Researcher: How does a binder grip a mostly helical surface where greasy side chains lie among charged ones? It has to cover the former without burying the latter unpaired. Our target is a DUF6877 domain-containing protein from Clostridioides.

The target sequence: MKNTGNKVEINNIRELNDALNKYDIPFGILSDVDRRICDWMATGGNEDDAYIKQQYRYVENFINRFCD

The starting design, an 80-residue minibinder: SESEKEEALEYARRNLSALIKNTKDPEFKKEAEEVLKKIEKLAEKAEGDIEGFPREVIKELLKILEKYAEVIKKEAEEQQ

Co-folded model of the target and the binder:
Amino acid sequence: MKNTGNKVEINNIRELNDALNKYDIPFGILSDVDRRICDWMATGGNEDDAYIKQQYRYVENFINRFCD
Amino acid sequence: SESEKEEALEYARRNLSALIKNTKDPEFKKEAEEVLKKIEKLAEKAEGDIEGFPREVIKELLKILEKYAEVIKKEAEEQQ
């Protein structure tokens, strides 16, 4: 496999949503990411926090490894 | 199942209410309330498609989170 992990780049919620609509993401991943981000933001967190950036990397890693 | 639908609705209500409280933007409050009504409609229409209901609800929640992030970022910039 020649892709190096640069197939997508996610740095904010809008780009996350674009990726989630473009690629076929398993329900479990979609659910986990939604719950983690929703809960964090509801407590006053923001989309630039390290915990949220980890969700972006999680989705990037899945897409780069398992999606066309 | 009806239990999974009720849990999803309760989750959406709690999270949307919290987001509304985190901002002073009246347009966001209006949009979030409209999203909650849409989610309630999706829950009523999700007969026989449990995966479809949670997936569509999740996508609506992520859409409103995108708007929330924009509103909060704008408010933070105006505070500087």

Modeller: Binder helix 3 runs along the target from F27, past D34, to M41 and the loop residue E47, while helix 1 sits by R35, C38 and A42. All structures and outcomes here are computed, with a predicted interface score standing in for any measurement of binding.

Researcher: Each trial mutates the binder and is compared with the best design so far. The first combines N22W, K63L and Y68V. N22 hydrogen-bonds to the backbone of target M41 and A42, K63 grazes target N17, and Y68 rests on M41.

Modeller: Together they are predicted to weaken binding greatly, and no reliable pose emerges. Both contacts at M41 are altered at once, which may matter, but no mutation can be singled out.

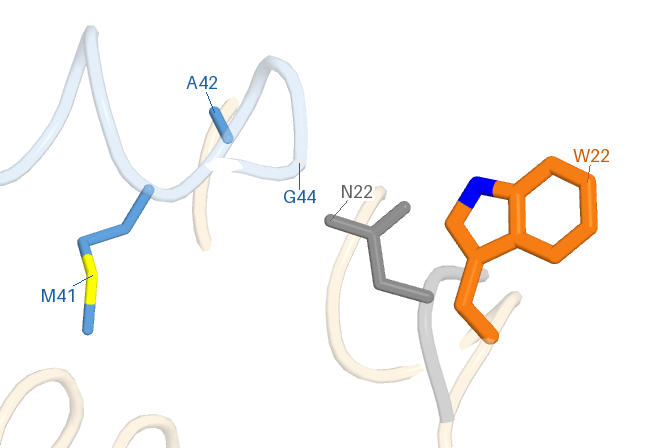
N22W, laid onto the earlier pose, near target M41, A42 and G44, with the old side chain gray, the new one orange and the target blue. Only one of the repeated predictions is pictured each time, with dashes for its possible hydrogen bonds; the text counts only contacts that most of the models share.

Researcher: What about L62F, Y68P and K73L? L62 lies against target D34, with its backbone hydrogen-bonded to N17. Y68 covers M41, and K73 forms a salt bridge with E47.

Modeller: The variant is far inferior by the score, with no trustworthy placement. Proline tends to disrupt a helix and leucine cannot make a salt bridge, so there are several suspects.

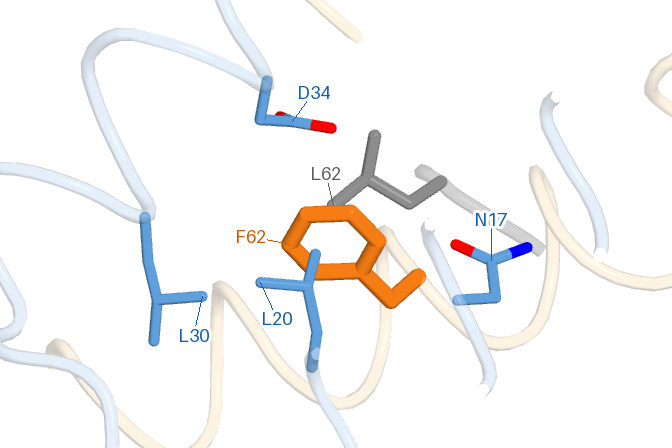
L62F beside target N17, L20, L30 and D34.

Researcher: Next come R55Y, L62Y and A69L. R55 lies on target F27 and L30 and hydrogen-bonds to the backbone of I25. L62 meets N17 and D34, and A69 touches E47.

Modeller: Affinity is expected to drop sharply, and the pose is again uncertain. Larger residues at 62 and 69 might hold helix 3 off the target.

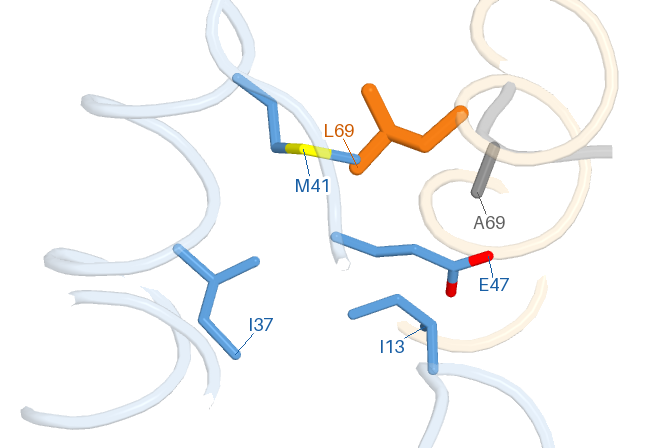
A69L, laid onto the earlier pose, near target I13, I37, M41 and E47.

Researcher: And K59S alone? That lysine only brushes target N21.

Modeller: It is predicted to weaken binding greatly. Serine gains hydrogen bonds to target N17, and binder L62 settles against N17 too, but binder Y11, A18 and L19 lose their packing on C38, A42 and M41, respectively. The new polar contacts apparently do not make up for a looser helix 1.

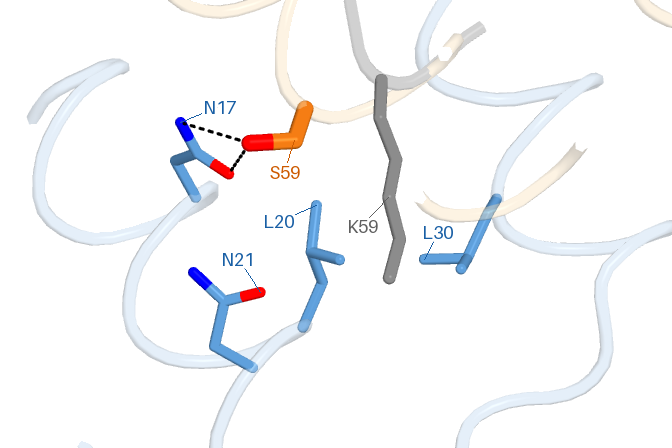
K59S with target N17, L20, N21 and L30.

Researcher: Consider N22Y, R55Q and L62F. N22 bonds to the target backbone at M41 and A42, R55 reaches I25, F27 and L30, and L62 meets N17 and D34.

Modeller: By the score this is much inferior, and its placement cannot be trusted. An aromatic residue at 62 is a recurring suspect, though never tested alone.

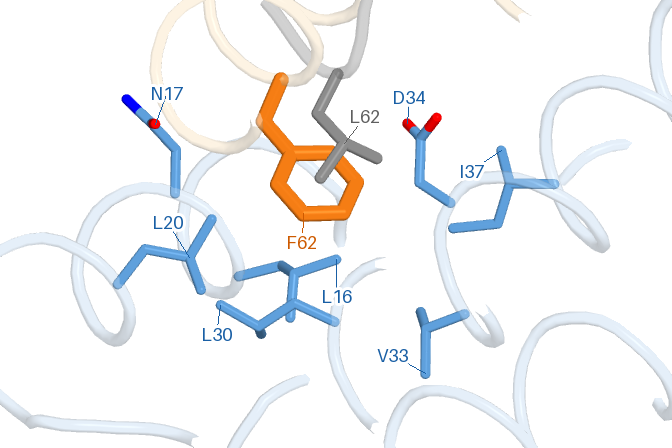
L62F among target L16, N17, L20, L30, V33, D34 and I37.

Researcher: Suppose L62F comes with E66L and Y68V. L62 sits on target D34 and Y68 on M41, while E66 lies against target I13 and R14 and hydrogen-bonds to N17.

Modeller: This is expected to reduce affinity severely, with no dependable pose. Besides adding the ring at 62, it removes a side chain able to bond to N17.

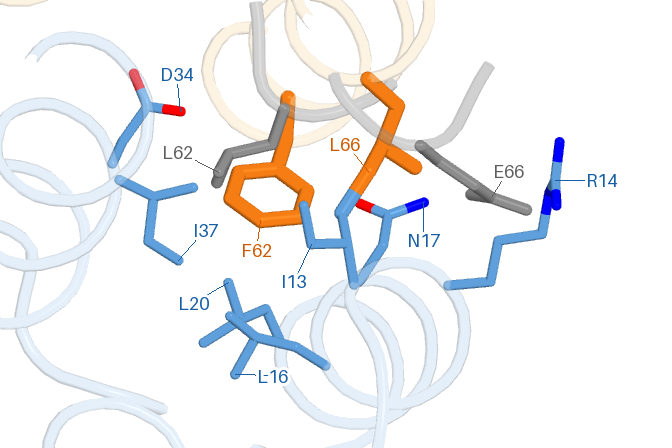
L62F and E66L near target I13, R14, L16, N17, L20, D34 and I37.

Researcher: What does L9V do? L9, in helix 1, has no lasting contact with the target.

Modeller: Predicted binding is essentially unchanged, so the starting design stays. Valine makes no steady contact either. Binder Y11 loses its packing on target C38, evidently at little cost.

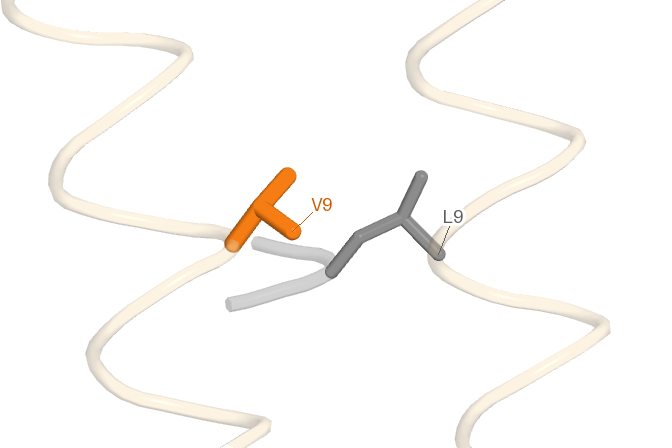
L9V, with no target residue close enough to draw.

Researcher: Now L19F, L65V and I72K. L19 touches target M41, L65 lies on I37, C38 and M41, and I72 makes no steady contact.

Modeller: The set is predicted to strengthen binding, and all three mutations are carried forward. F19 spreads across target C38, M41 and A42, and V65 meets I13, C38 and M41. K72 stays clear of the target. Binder Y11 trades C38 for packing and hydrogen bonding at D34, though N22 loses its M41 bond and binder R14 nears the similarly charged target R35. A larger residue at 19 and a smaller one at 65 may fit this hydrophobic patch better, but their effects are not separated.

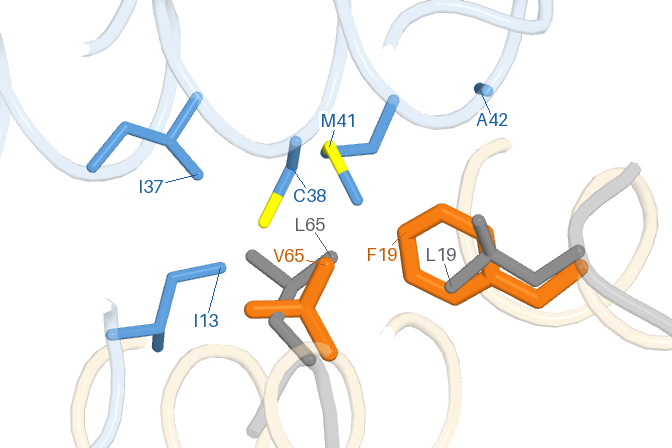
L65V and L19F around target I13, I37, C38, M41 and A42.

Researcher: From there, how do E51D, P54D and L61F fare? E51 has no stable contact, P54 rests on target F27, and L61 skims D34 and C38.

Modeller: They are inferior by the score. F61 reaches target C38, D54 still touches F27, and D51 stays away, but binder Y11 loses packing and a hydrogen bond at D34. A carboxylate is probably a poor partner for F27, and the ring at 61 may displace Y11.

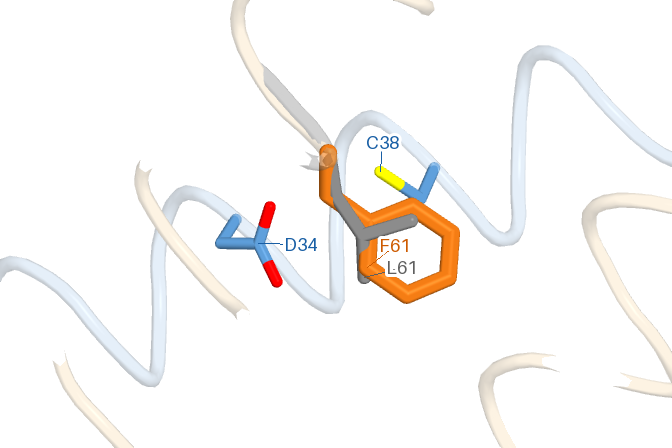
L61F next to target D34 and C38.

Researcher: What of E40K, which reverses a charge in helix 2 at a position with no steady target contact?

Modeller: Expected affinity is about the same, and the mutation is not kept. Lysine also finds no partner. Binder Y11 loses its bond to the backbone of target D34 without evident penalty.

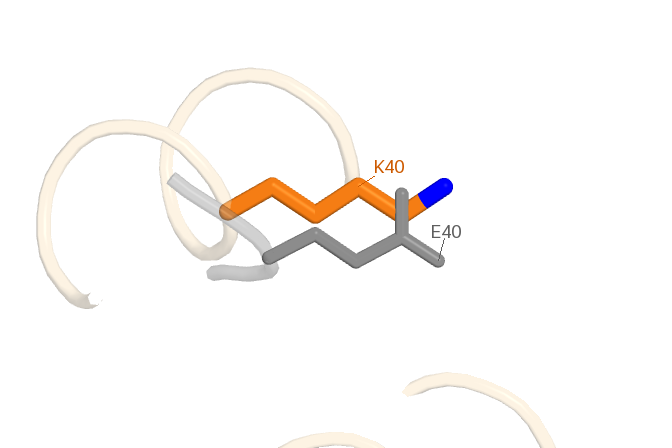
E40K, with no target residue near enough to show.

Researcher: Take F19I, K63N and A69V. F19 covers target C38, M41 and A42, K63 lightly touches N17, and A69 meets E47.

Modeller: A large loss of affinity is expected. I19 has no steady hold on the target, while N63 still just grazes N17. V69 touches M41 and E47, and binder K73 stops packing on E47. Losing the ring's coverage is a plausible cause, as is crowding at 69.

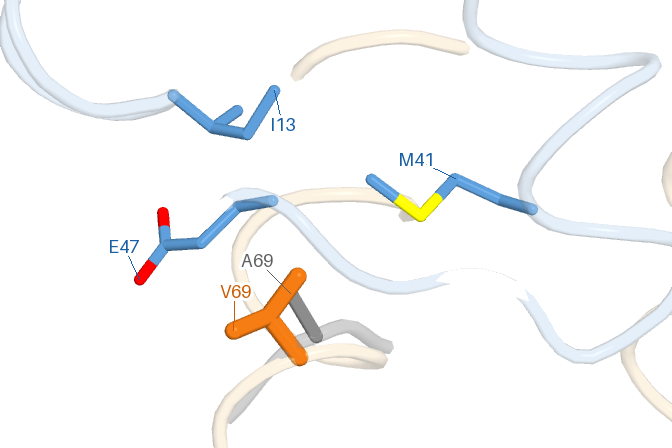
A69V near target I13, M41 and E47.

Researcher: And P54L by itself, replacing the proline that sits on target F27?

Modeller: That is predicted to weaken binding. Leucine reaches target F27, L30, S31 and D34, but the binder shifts. Its E4 now touches F27, and its Y11 gives up D34 for C38 and D39. The extra bulk seems to push the binder into a less favorable position.

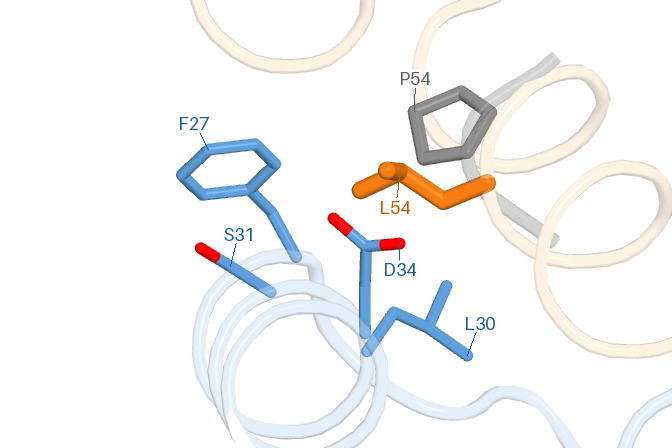
P54L with target F27, L30, S31 and D34, the old binder laid onto the new pose.

Researcher: Next are Y11E, F19W and L61N. Y11 packs against and hydrogen-bonds to target D34 and R35, F19 spans C38, M41 and A42, and L61 is just within reach of D34 and C38.

Modeller: The result is far inferior by the score. E11 forms a salt bridge with target R35 but sits close to the acidic D34 and D39, which likely repel it. N61 hydrogen-bonds to D34, yet W19 hardly touches the patch that phenylalanine covered, and binder N22 loses its bond to A42.

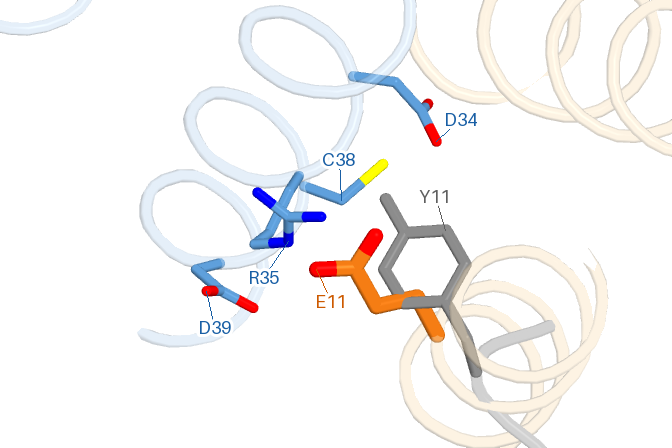
Y11E among target D34, R35, C38 and D39.

Researcher: How about F19L, L61I and V65M? F19 lies on target C38, M41 and A42, L61 skims D34 and C38, and V65 touches I13, C38 and M41.

Modeller: These are expected to reduce affinity. L19 retains only A42, while I61 and M65 keep their predecessors' partners. Binder R14 also loses a salt bridge to target D39. Poorer coverage at 19 would fit the results with isoleucine and tryptophan.

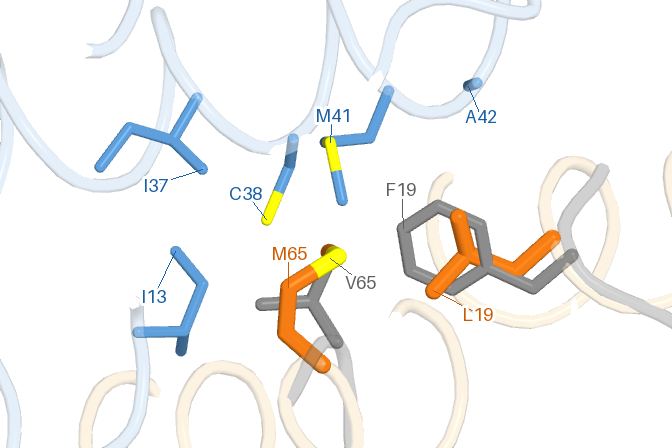
V65M and F19L by target I13, I37, C38, M41 and A42.

Researcher: What happens with A69F alone, where alanine touches target E47?

Modeller: Binding is predicted to weaken. The ring reaches target I13 and M41 as well as E47, and binder N22, L61 and L62 gain contacts, but K73 stops packing on E47. As with valine, bulk at 69 may interfere with that neighboring lysine.

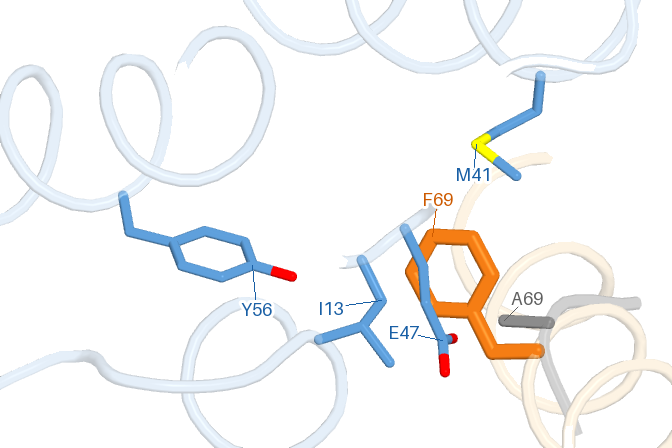
A69F beside target I13, M41, E47 and Y56.

Researcher: Then V65I, E66S and A69H. V65 meets target I13, C38 and M41, E66 meets I13, R14 and N17, and A69 meets E47.

Modeller: They are expected to reduce affinity greatly, and no convincing pose is found. Crowding at 65 and 69 could contribute, as could losing the glutamate's reach.

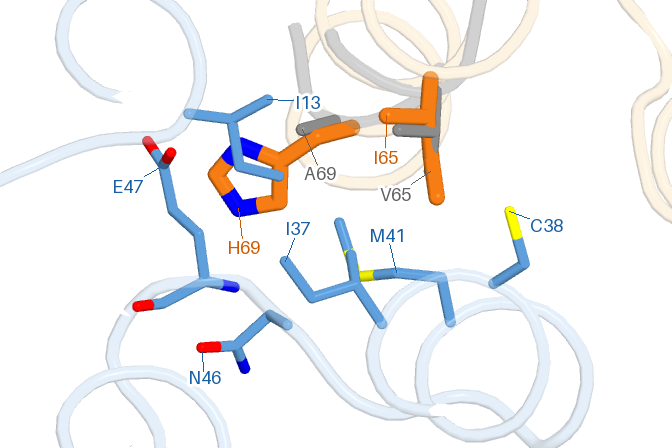
V65I and A69H near target I13, I37, C38, M41, N46 and E47.

Researcher: What about L61M alone? The leucine makes only glancing contact with target D34 and C38.

Modeller: It is predicted to strengthen binding and joins the best design so far. M61 packs on target C38, as binder Y11 now does again, and V65 gains I37. Phenylalanine reached C38 too, so the advantage may be that a flexible, unbranched chain gets there without disturbing Y11 at D34.

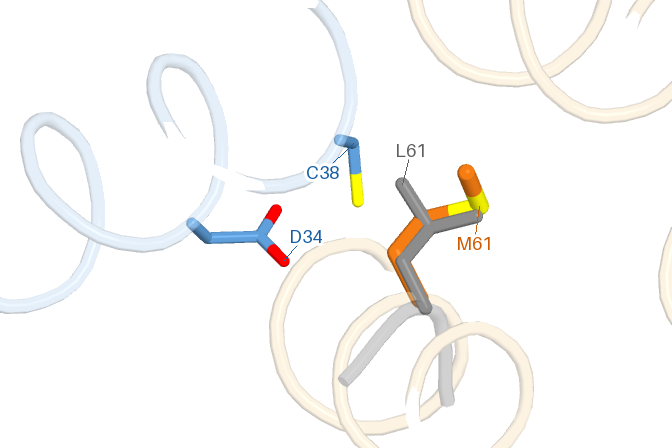
L61M next to target D34 and C38.

Researcher: Now N15V, I58V and K59Y. N15 touches target C38 and hydrogen-bonds to D39. I58 lies on F27, L30, S31 and D34, and K59 has no steady partner.

Modeller: This combination is expected to enhance affinity, and it is carried forward. V15 packs on target C38 and A42, V58 keeps the same partners, and Y59 reaches L30. Binder E7 gains a salt bridge with target R35. Added hydrophobic coverage may outweigh the lost hydrogen bond, though the credit cannot be divided.

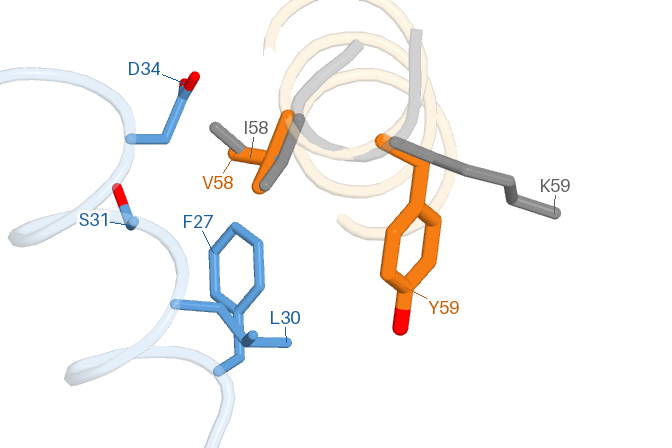
I58V and K59Y with target F27, L30, S31 and D34.

Researcher: And N22L? The asparagine hydrogen-bonds to the backbone of target A42.

Modeller: It is neither clearly superior nor inferior by the score, so N22 stays. Leucine packs on A42, apparently an even exchange for the hydrogen bond.

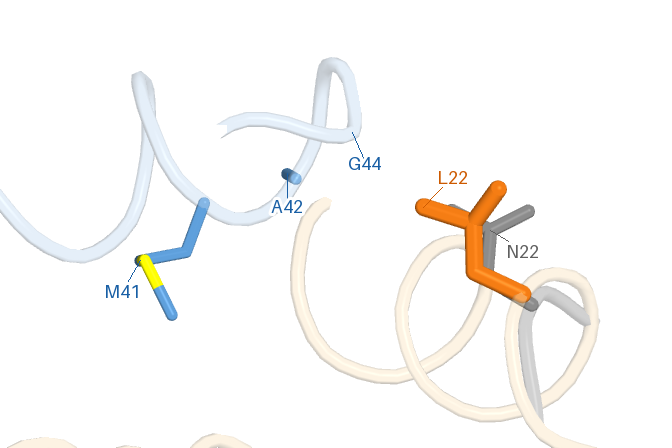
N22L near target M41, A42 and G44.

Researcher: Which design comes out best overall?

Modeller: The one carrying N15V, L19F, I58V, K59Y, L61M, L65V and I72K. It has a confidently modelled interface and is predicted to bind far more strongly than the start.

Its sequence: SESEKEEALEYARRVLSAFIKNTKDPEFKKEAEEVLKKIEKLAEKAEGDIEGFPREVVYEMLKIVEKYAEVKKKEAEEQQ

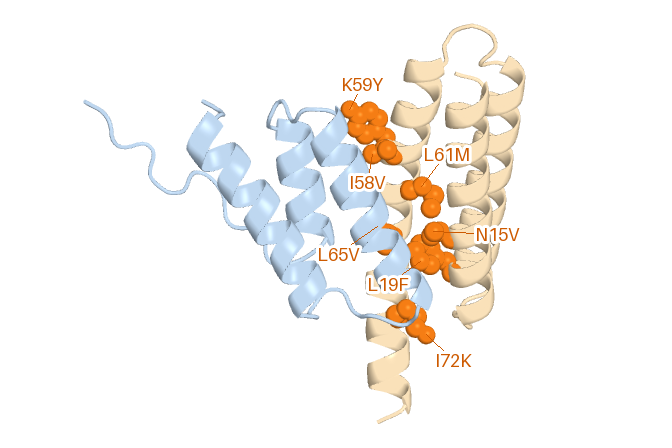
The final complex, with the target pale blue, the binder pale orange and side chains that differ from the start as orange spheres.

Researcher: So what does this target want from a binder?

Modeller: The predictions favor well-fitted hydrophobic coverage of target I13, I37, C38, M41 and A42. The binder supplies it with phenylalanine at 19, flexible methionine at 61, compact valines at 15 and 65, and tyrosine at 68. Around target F27 and L30, they favor proline at 54, with valine at 58 and tyrosine at 59, although those last two are tested only within a group.

Polar partners border this surface: binder Y11 with target D34, E7 with R35, binder R14 with D39, E66 with N17, and K73 with E47. Position 22 accepts either asparagine or leucine.

Extra bulk at 54 or 69 and serine at 59 are disfavored even on their own. Aromatics at 62, an acid at 11 and replacements for F19 also look risky, on evidence from combined mutations. A side chain that gains contacts can still lower predicted affinity, so it should suit its space and leave its neighbors' contacts intact.